Tuning a nanobody against a lasso peptide biosynthesis B2 protein

The target is the lasso peptide biosynthesis B2 protein from Sphingorhabdus sp.

Target sequence: MCVLRDRVRKGKRGIHFLLLGAELCVQLGKAAWTVRFVPFKDYGRQLKDIADSNPPPLQLARDIRRIVNLVSPILPERSNCLICGIAAKRMFARRGYGSELSFGVDPAATPMVAHAWLVAASIVVTGKSGRAKFSEVVRL

Starting nanobody, numbered sequentially along the chain: QVQLVESGGGLVQPRGSLRLSCAASGFPGFIFYRSWYRQAPGKEREMVSTIFLYPDIINYSDSVKGRFTISRDNAKNTVYLHMNSLKPEDTAVYYCNASYLNYSPWGQGTQVTVSS

Predicted structure:
């Protein structure tokens, strides 16, 4: 019977998402502290150094994106894109995978509005909202 | 309670110099994009200079290139606009701006007047 095997597989996926969610919450706290108290030149270099690793499996990138999308609406809007980007990038790095944190501007806006987003396995994992209007200026 | 406070404006003779300051406070994290704009009477607000932080990527409008320099002090969360070789056409209210996600507040502005 396939039903029991499906229930065990769903149970393992449920535990996987719980563990990713707990890890994300820890990494968000660490990222918020980092952004608040550590000079950008110090943590920006650290983030850039890990960018050259191999990309993660697509399913892992999708799973982390899903958890970020569940959590991001409850974060302060003004800190969301950078803190989420750093947290997710560190989650990939802890597993030996690279990802790219980008910063860009909306050239049509006055004043020009800046945004940050993370790309892993060729998908946007954090900061997707409104991304299409932003032109990339810096990549880490 | 996000706040941007400009200072350093004033009356100056042509070919004179001023340094404007913009201190930021109340932001929940690091602001990686800062800018200066100005608005002369009867004109639209225009970009003067922008800076991304780390690595510093700086842009100037053509009207101020070679005369103005933007810089920053991350410890004070402050950006500066060093204005040299000032001309009467530089007379305007100067506004600083900080971009943080979808939020880009303006400061109150500081008047720069270059006498003829």
């Amino acid at each position: 019977m396939c039903v029991l095997r499906d229930r065990v597989r769903k149970g393992k996926r449920g535990i996987h998402f719980l563990l990713l969610g707990a890890e994300l919450c820890v990494q968000l706290g660490k990222a918020a502290w980092t952004v608040r108290f550590v000079p950008f030149k110090d943590y920006g270099r650290q983030l850039k150094d890990i960018a050259d690793s191999n990309p993660p499996p697509l399913q892992l990138a999708r799973d982390i994106r899903r958890i970020v999308n569940l959590v991001s609406p409850i974060l302060p809007e003004r800190s969301n894109c950078l803190i989420c980007g750093i947290a997710a990038k560190r989650m990939f790095a802890r597993r030996g995978y690279g990802s790219e944190l980008s910063f860009g501007v909306d050239p049509a806006a006055t004043p020009m509005v800046a945004h940050a987003w993370l790309v892993a396995a060729s998908i946007v994992v954090t900061g997707k909202s409104g991304r299409a209007k932003f032109s990339e200026v810096v990549r880490l | 309670q996000v706040q941007l406070v400009e200072s350093g404006g004033g009356l100056v003779q042509p070919r004179g110099s001023l340094r404007l300051s913009c201190a930021a406070s109340g932001f929940p994290g690091f602001i990686f994009y800062r800018s200066w704009y100005r608005q002369a009477p009867g004109k639209e607000r225009e970009m003067v200079s922008t800076i991304f932080l780390y690595p510093d990527i700086i842009n100037y409008s053509d009207s101020v290139k070679g005369r103005f320099t933007i810089s920053r002090d991350n410890a004070k969360n402050t950006v500066y606009l060093h204005m040299n070789s000032l001309k009467p056409e530089d007379t305007a209210v100067y506004y600083c701006n900080a971009s943080y996600l979808n939020y880009s507040p303006w400061g109150q502005g500081t008047q720069v007047t270059v006498s003829s």

Nothing here is measured in a lab: all structures and binding outcomes are computational predictions.

Would ordering the nanobody with Phe32 to Pro and Tyr54 to Phe give me a better binder? Result: no, it is predicted to be worse. In the starting design, our baseline, Phe32 in CDR1 sits against target Leu82, Phe103, Ala114 and His115, while Tyr54 in CDR2 meets target Phe40 and Lys41. The mutant cannot be placed reliably, but proline plausibly removes useful hydrophobic bulk and distorts the loop.

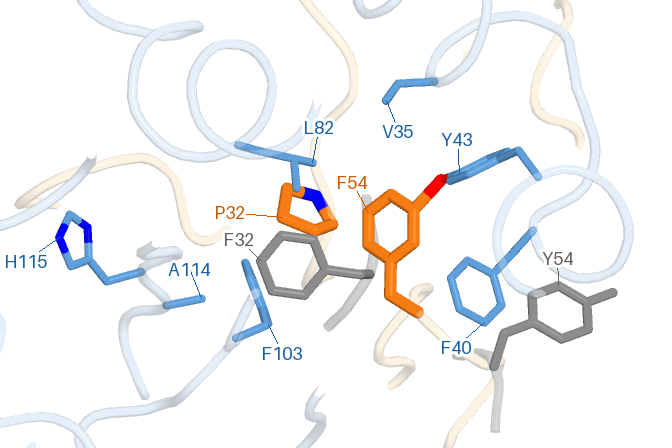
Phe32 to Pro and Tyr54 to Phe near target Phe40, Leu82 and Phe103, with old side chains gray, new ones orange and target residues blue. Throughout, dashed lines are the polar contacts of just the one model drawn; only those that persist from model to model count as bonds in the text.

Do Tyr54 to Arg, Ser99 to Lys and Tyr103 to His improve, impair or maintain binding? Result: they are predicted to impair it. In the baseline's CDR3, Ser99 hydrogen bonds to the backbone of target Ala114, and Tyr103 rests on target Arg78. The new arrangement is uncertain, though added positive charge may be unwelcome near target Lys41 and Arg78.

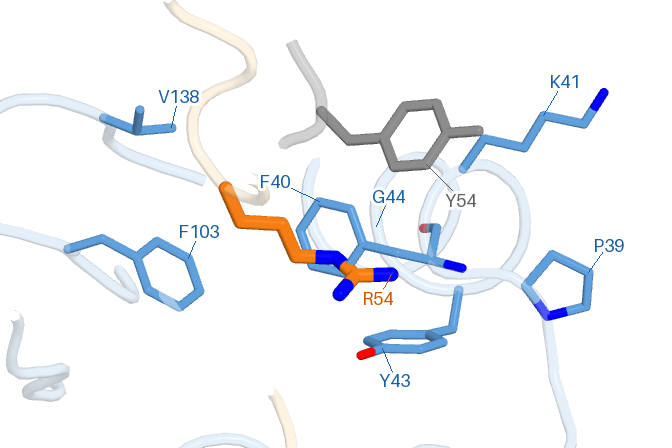
Tyr54 to Arg, overlaid on the baseline pose, near target Phe40 and Lys41.

Does the nanobody bind better with Phe52 to Tyr, Asn97 to Asp and Tyr100 to Phe? Result: no, modelled binding is worse. Originally, Phe52 covers target Val105, Val137 and Val138, Asn97 touches target Pro111, and Tyr100 hydrogen bonds to the backbone of target Arg78. With no trustworthy mutant structure, a lost hydrogen bond or a charge against nonpolar proline can only be a guess.

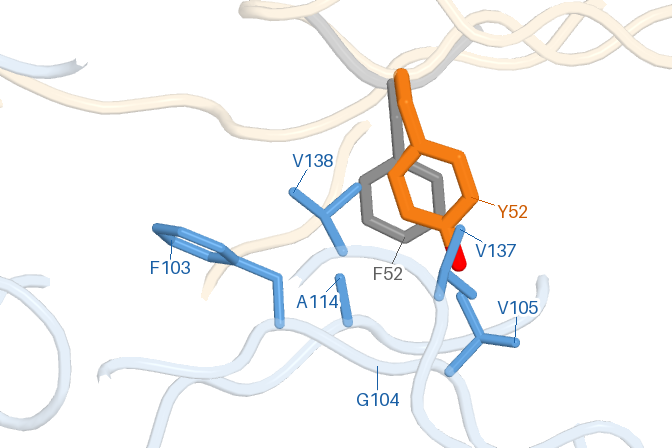
Phe52 to Tyr, overlaid on the baseline pose, near target Val105, Val137 and Val138.

What do Phe32 to Tyr and Tyr103 to Gln do to affinity? Result: they are predicted to lower it. One puts a hydroxyl on the ring facing target Leu82 and Phe103, and the other takes a ring away from target Arg78. Either could hurt, but the new contacts are unresolved.

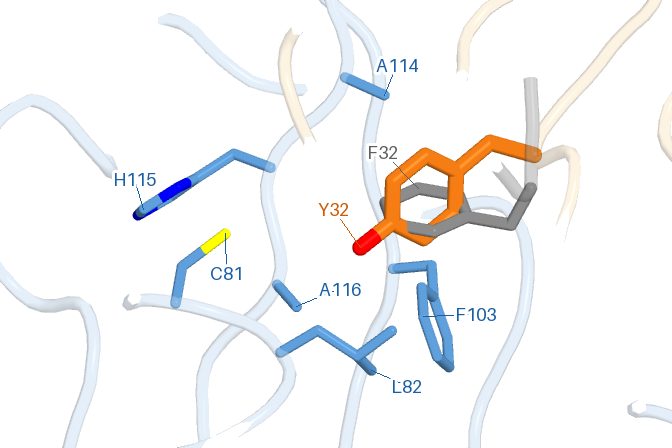
Phe32 to Tyr near target Leu82, Phe103 and Ala114.

Would Tyr33 to Phe with Phe52 to Tyr give me a better binder? Result: yes, a far better one in the prediction, and it becomes the baseline. Binder residue 33 keeps target Val105 and Met112 and trades Ala114 for Val113. Binder residue 52 keeps target Val105 and Val137 but leaves Val138. The binder's unchanged Phe32 now reaches all three of target Val105, Val137 and Val138, although some contacts go, including binder Ser99's hydrogen bond.

Removing a hydroxyl at 33 may suit these greasy neighbors, since burying an unpaired polar group is costly. The substitutions arrive together, however, so neither can take sole credit.

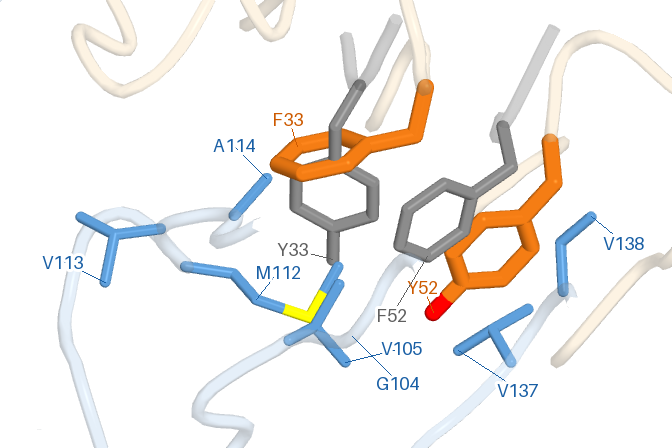
Tyr33 to Phe and Phe52 to Tyr near target Val105, Met112 and Val137.

Does Leu101 to Trp improve, impair or maintain binding? Result: it is predicted to improve it, and it joins the baseline. The CDR3 leucine touches target Ser79 and Leu82. Tryptophan keeps those, extends to target Cys81, Phe103, Ala114, His115 and Ala116, and forms a backbone-to-backbone hydrogen bond with Ala114. Binder Ser99 also regains its bond to that residue. As the only substitution, Trp101 earns the credit, probably because its broad ring fills space that leucine leaves empty.

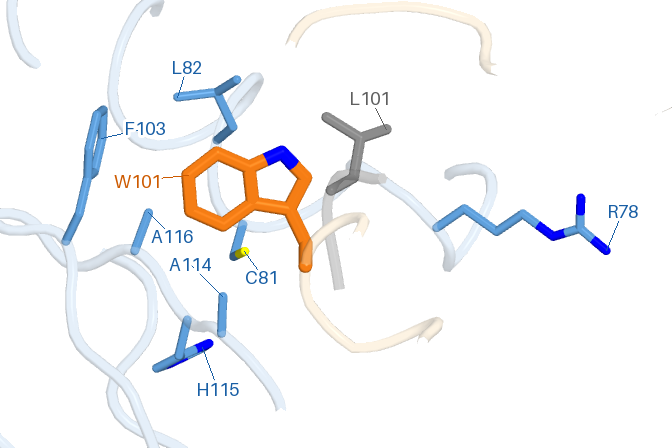
Leu101 to Trp among target Cys81, Leu82, Phe103 and Ala114.

Does the nanobody bind better with Phe33 to Tyr, Tyr100 to Asp and Tyr103 to Phe? Result: no, predicted binding is far worse. The hydroxyl returns to a ring facing target Val105 and Met112, and the binder tyrosines on target Arg78 are replaced. Aspartate looks like a natural partner for arginine, but no dependable pose emerges to support that pairing.

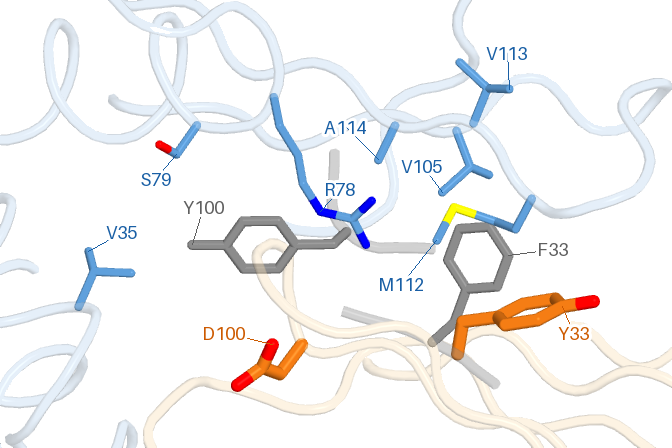
Phe33 to Tyr and Tyr100 to Asp near target Met112, Val105 and Arg78.

What do Phe32 to Tyr and Phe33 to Met do to affinity? Result: computed affinity falls sharply. The baseline's adjacent phenylalanines cover a nonpolar surface that includes target Phe103, Val105, Met112 and Val137. The mutant's placement is unclear, but a more polar ring and a flexible chain may fit that surface poorly.

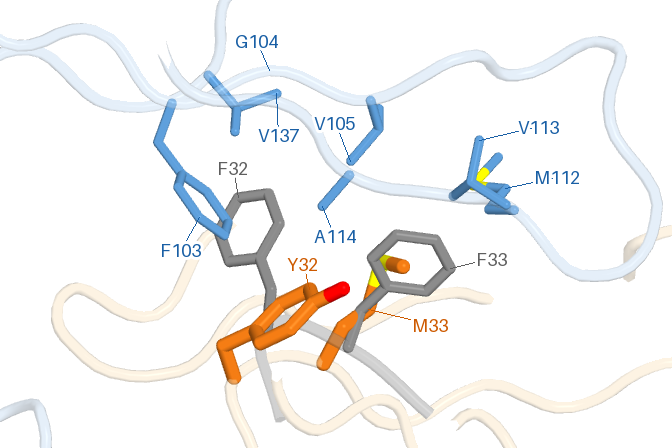
Phe32 to Tyr and Phe33 to Met near target Phe103, Val105 and Met112.

Would ordering Phe33 to Tyr with Trp101 to Phe get me a better binder? Result: no, it is expected to be far worse. Tyr33 holds on to target Met112 but loses Val105, Val113 and Ala114. Phe101 keeps most of tryptophan's neighbors, losing target Ser79, while the backbone bond to target Ala114 passes to binder Asn102. The lost packing at 33 fits the idea that a hydroxyl is unwelcome there, though the smaller ring at 101 may contribute.

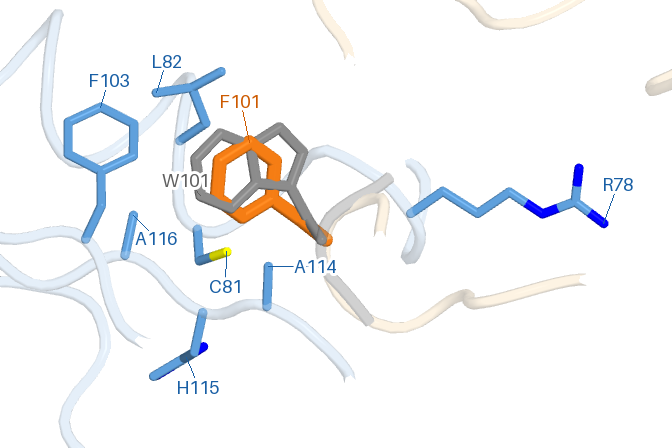
Trp101 to Phe near target Leu82, Phe103 and Ala114.

Do Gly29 to Lys, Leu53 to Tyr and Asn102 to Ser improve, impair or maintain binding? Result: they are predicted to improve it, and all three enter the baseline. Where Gly29 only grazes target Val35, Lys29 forms backbone-to-backbone hydrogen bonds with target Val35 and Arg36 and lies along Phe37, Val38 and Pro39. Binder Gly26 and Phe27 also gain backbone bonds to target Arg36, while binder Ser99 loses its bond.

Binder residue 53 has no lasting contact before or after, and 102 stays marginal. That makes Lys29 the likeliest contributor, perhaps by settling the CDR1 backbone against the target, but it is not tested alone.

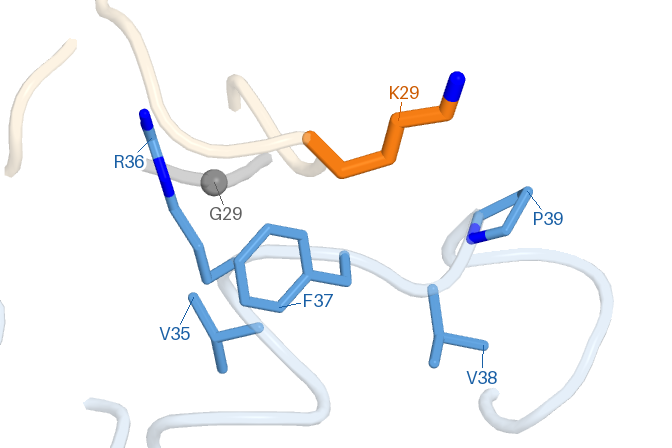
Gly29 to Lys beside target Val35 through Pro39.

Does the nanobody bind better with Pro55 to Trp and Tyr103 to Trp? Result: no, modelled binding is worse. In CDR2, residue 55 keeps target Val138 and swaps Val137 for Phe40. Binder Trp103 lies on target Arg78 just as tyrosine does. The larger rings seem to add little, and binder Gly26 and Phe27 lose their bonds to target Arg36.

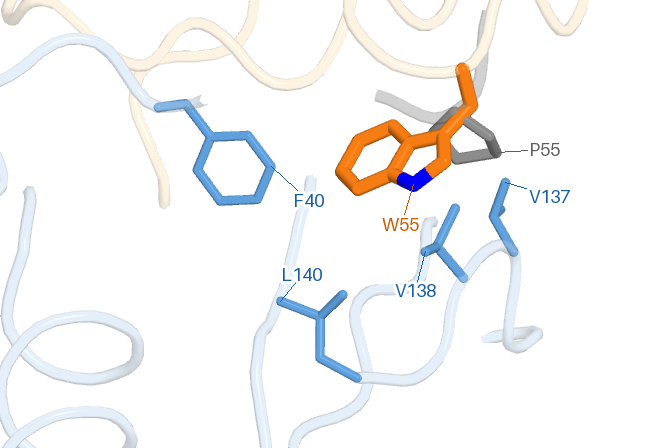
Pro55 to Trp near target Phe40, Val137 and Val138.

What do Phe32 to Ile, Tyr54 to Val and Trp101 to Ile do to affinity? Result: they lower predicted affinity greatly. Ile32 no longer reaches target Val105, Val137 or Val138, and Val54 loses target Leu140. Ile101 gives up target Ser79, Ala116 and the backbone bond to Ala114. All the replacements are hydrophobic, which suggests that this surface also needs the reach and flat shape of rings.

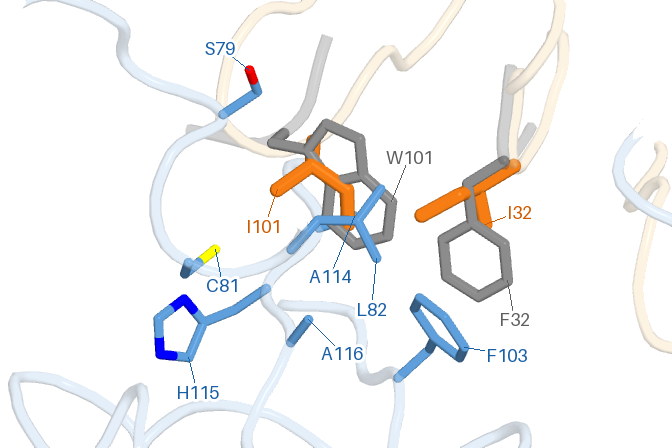
Trp101 to Ile and Phe32 to Ile near target Leu82, Phe103 and Ala114.

Would Tyr103 to Ser give me a better binder? Result: no, a worse one is predicted. Tyrosine leans on target Arg78, whereas serine makes no persistent contact. Other contacts shift too, with binder Trp101 losing target Ser79. An aromatic face pairs well with arginine's flat, charged tip, and serine is probably too short to stand in.

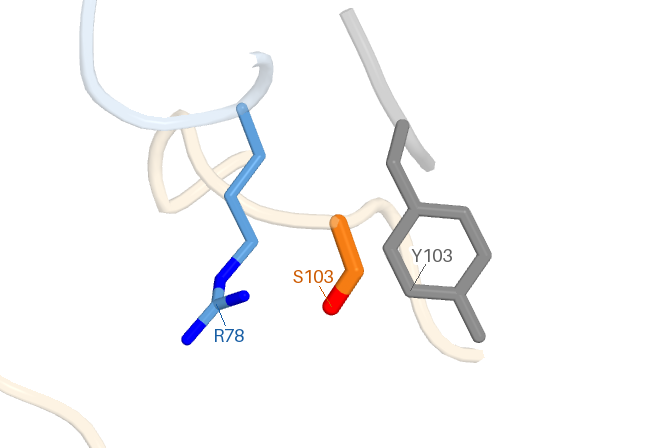
Tyr103 to Ser beside target Arg78.

Do Phe33 to Trp, Pro55 to Ser and Trp101 to Tyr improve, impair or maintain binding? Result: they are expected to impair it severely. Trp33 keeps phenylalanine's partners, but Ser55 loses target Val138 and only brushes Val137. Tyr101 leaves the site around target Leu82, Phe103 and Ala114 for target Val35 and Arg78. Leaving that site, along with its backbone bond, is plausibly the largest cost.

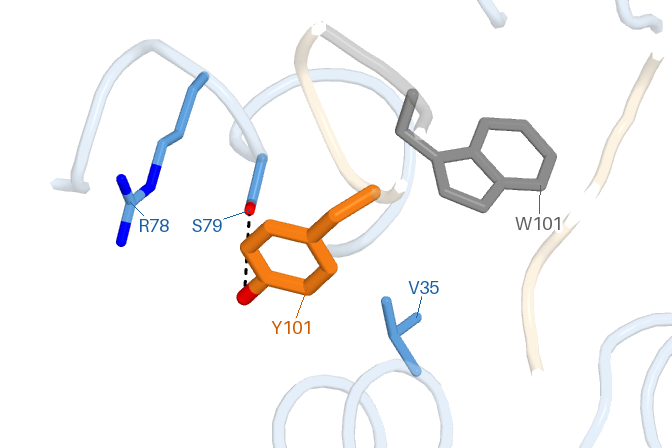
Trp101 to Tyr near target Val35, Arg78 and Ser79, with the old binder overlaid on the new pose.

Does the nanobody bind better with Phe30 to Leu, Tyr54 to Leu and Ser99 to Asn? Result: no, computed binding is worse. Phe30 in CDR1 bonds to the backbone of target Val35 and nestles against target Phe40, Leu82 and Phe103, while Leu30 merely rests on Val35. Leu54 keeps target Phe40 but loses Val138 and Leu140, and Asn99 stays peripheral. The leucines appear unable to span what the rings cover.

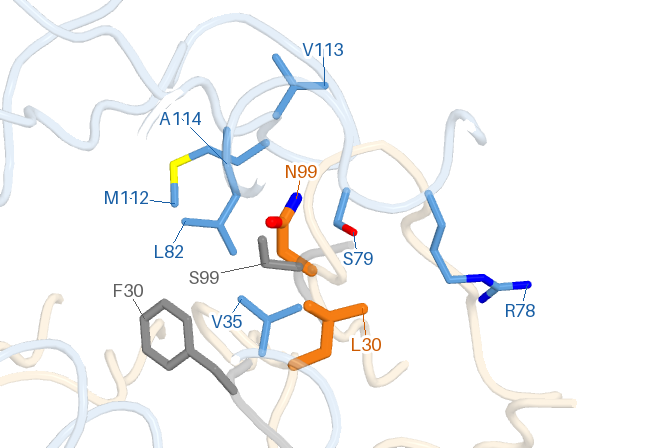
Phe30 to Leu and Ser99 to Asn near target Val35, Leu82 and Ala114.

What do Phe33 to Leu, Pro55 to Ser and Trp101 to Phe do to affinity? Result: predicted affinity drops steeply. Leu33 retains only target Met112, and Ser55 lets go of target Val137 and Val138. Phe101 preserves the backbone bond and all of tryptophan's partners except target Ser79, so the damage may lie mostly at binder positions 33 and 55. Binder Gly26 and Phe27 also lose their bonds to target Arg36.

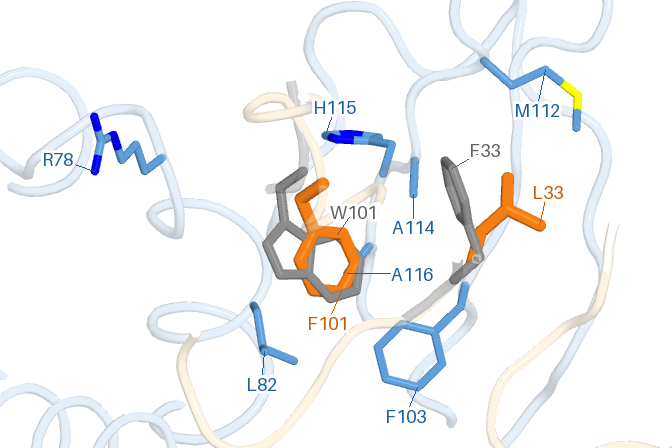
Trp101 to Phe and Phe33 to Leu near target Phe103, Met112 and Ala114.

Would ordering Phe30 to Leu with Phe33 to Thr give me a better binder? Result: no, it is modelled as far worse. Leu30 again touches only target Val35, and the small, polar Thr33 loses hold of target Val105, Met112, Val113 and Ala114. New contacts elsewhere, such as binder Phe32 on target Phe40, apparently cannot make up for the missing CDR1 rings.

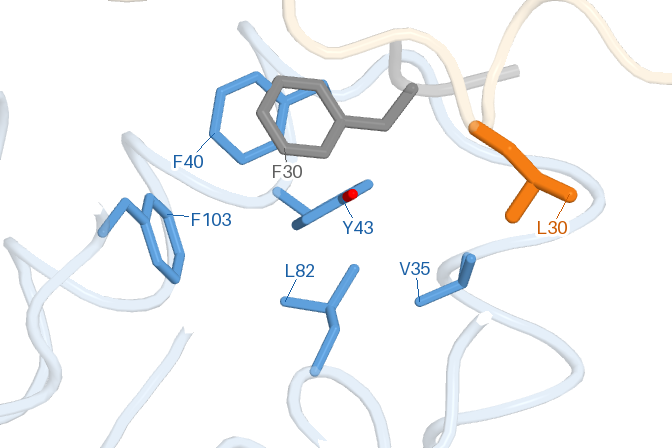
Phe30 to Leu near target Val35, Phe40, Leu82 and Phe103.

Does Phe27 to Trp improve, impair or maintain binding? Result: it is predicted to impair it. Phe27 hydrogen bonds to target Arg36 through its backbone, whereas Trp27 simply lies against that residue. Binder Gly26 loses its bond to target Arg36, and binder Lys29 loses its backbone pairing with target Val35 and Arg36. The larger ring probably nudges the loop out of alignment.

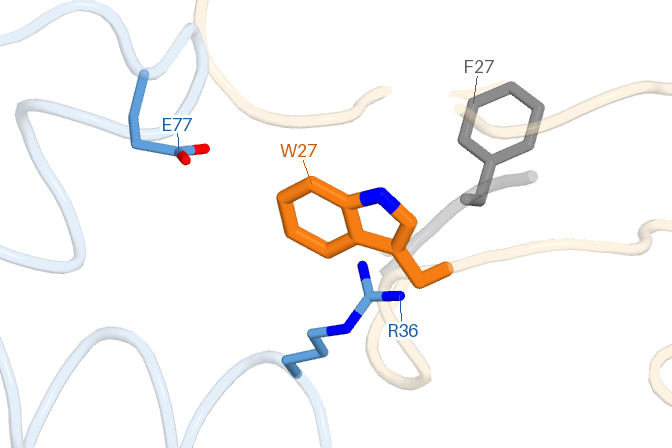
Phe27 to Trp near target Arg36 and Glu77.

The best design overall carries Gly29 to Lys, Tyr33 to Phe, Phe52 to Tyr, Leu53 to Tyr, Leu101 to Trp and Asn102 to Ser. It is predicted to bind far better than the start, with a confidently modelled interface.

Final sequence: QVQLVESGGGLVQPRGSLRLSCAASGFPKFIFFRSWYRQAPGKEREMVSTIYYYPDIINYSDSVKGRFTISRDNAKNTVYLHMNSLKPEDTAVYYCNASYWSYSPWGQGTQVTVSS

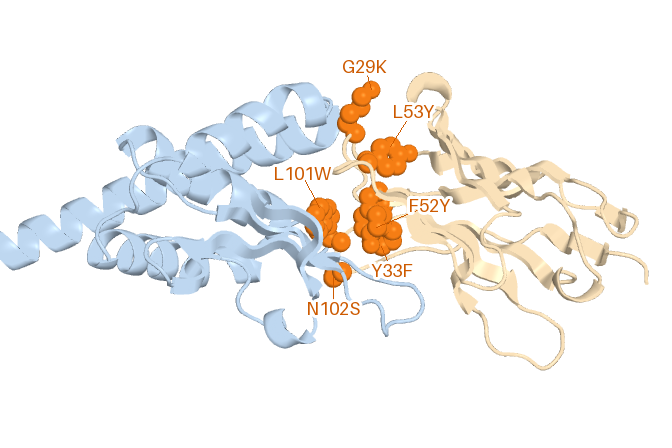
The final complex, with the target pale blue, the binder pale orange and side chains that differ from the start as orange spheres.

The predictions favor aromatic rings spread over this target's hydrophobic surface. The clearest case is binder Trp101, which beats leucine on its own and sits against target Leu82, Phe103 and Ala114. Binder Phe30, Phe32 and Phe33 cover the adjoining surface, while Tyr52, Tyr54 and Pro55 gather around target Val137 and Val138. The evidence for those CDR1 and CDR2 positions comes from combined substitutions, so their individual shares are uncertain. At the edges, the predictions favor a ring such as binder Tyr103 on target Arg78, and a CDR1 backbone, with Phe27 and Lys29, that hydrogen bonds to target Val35 and Arg36.

They argue against hydroxyls at binder positions 32 and 33, against swapping interface rings for aliphatic or small polar side chains, and against tryptophan at 27, where extra bulk comes with the loss of backbone hydrogen bonds.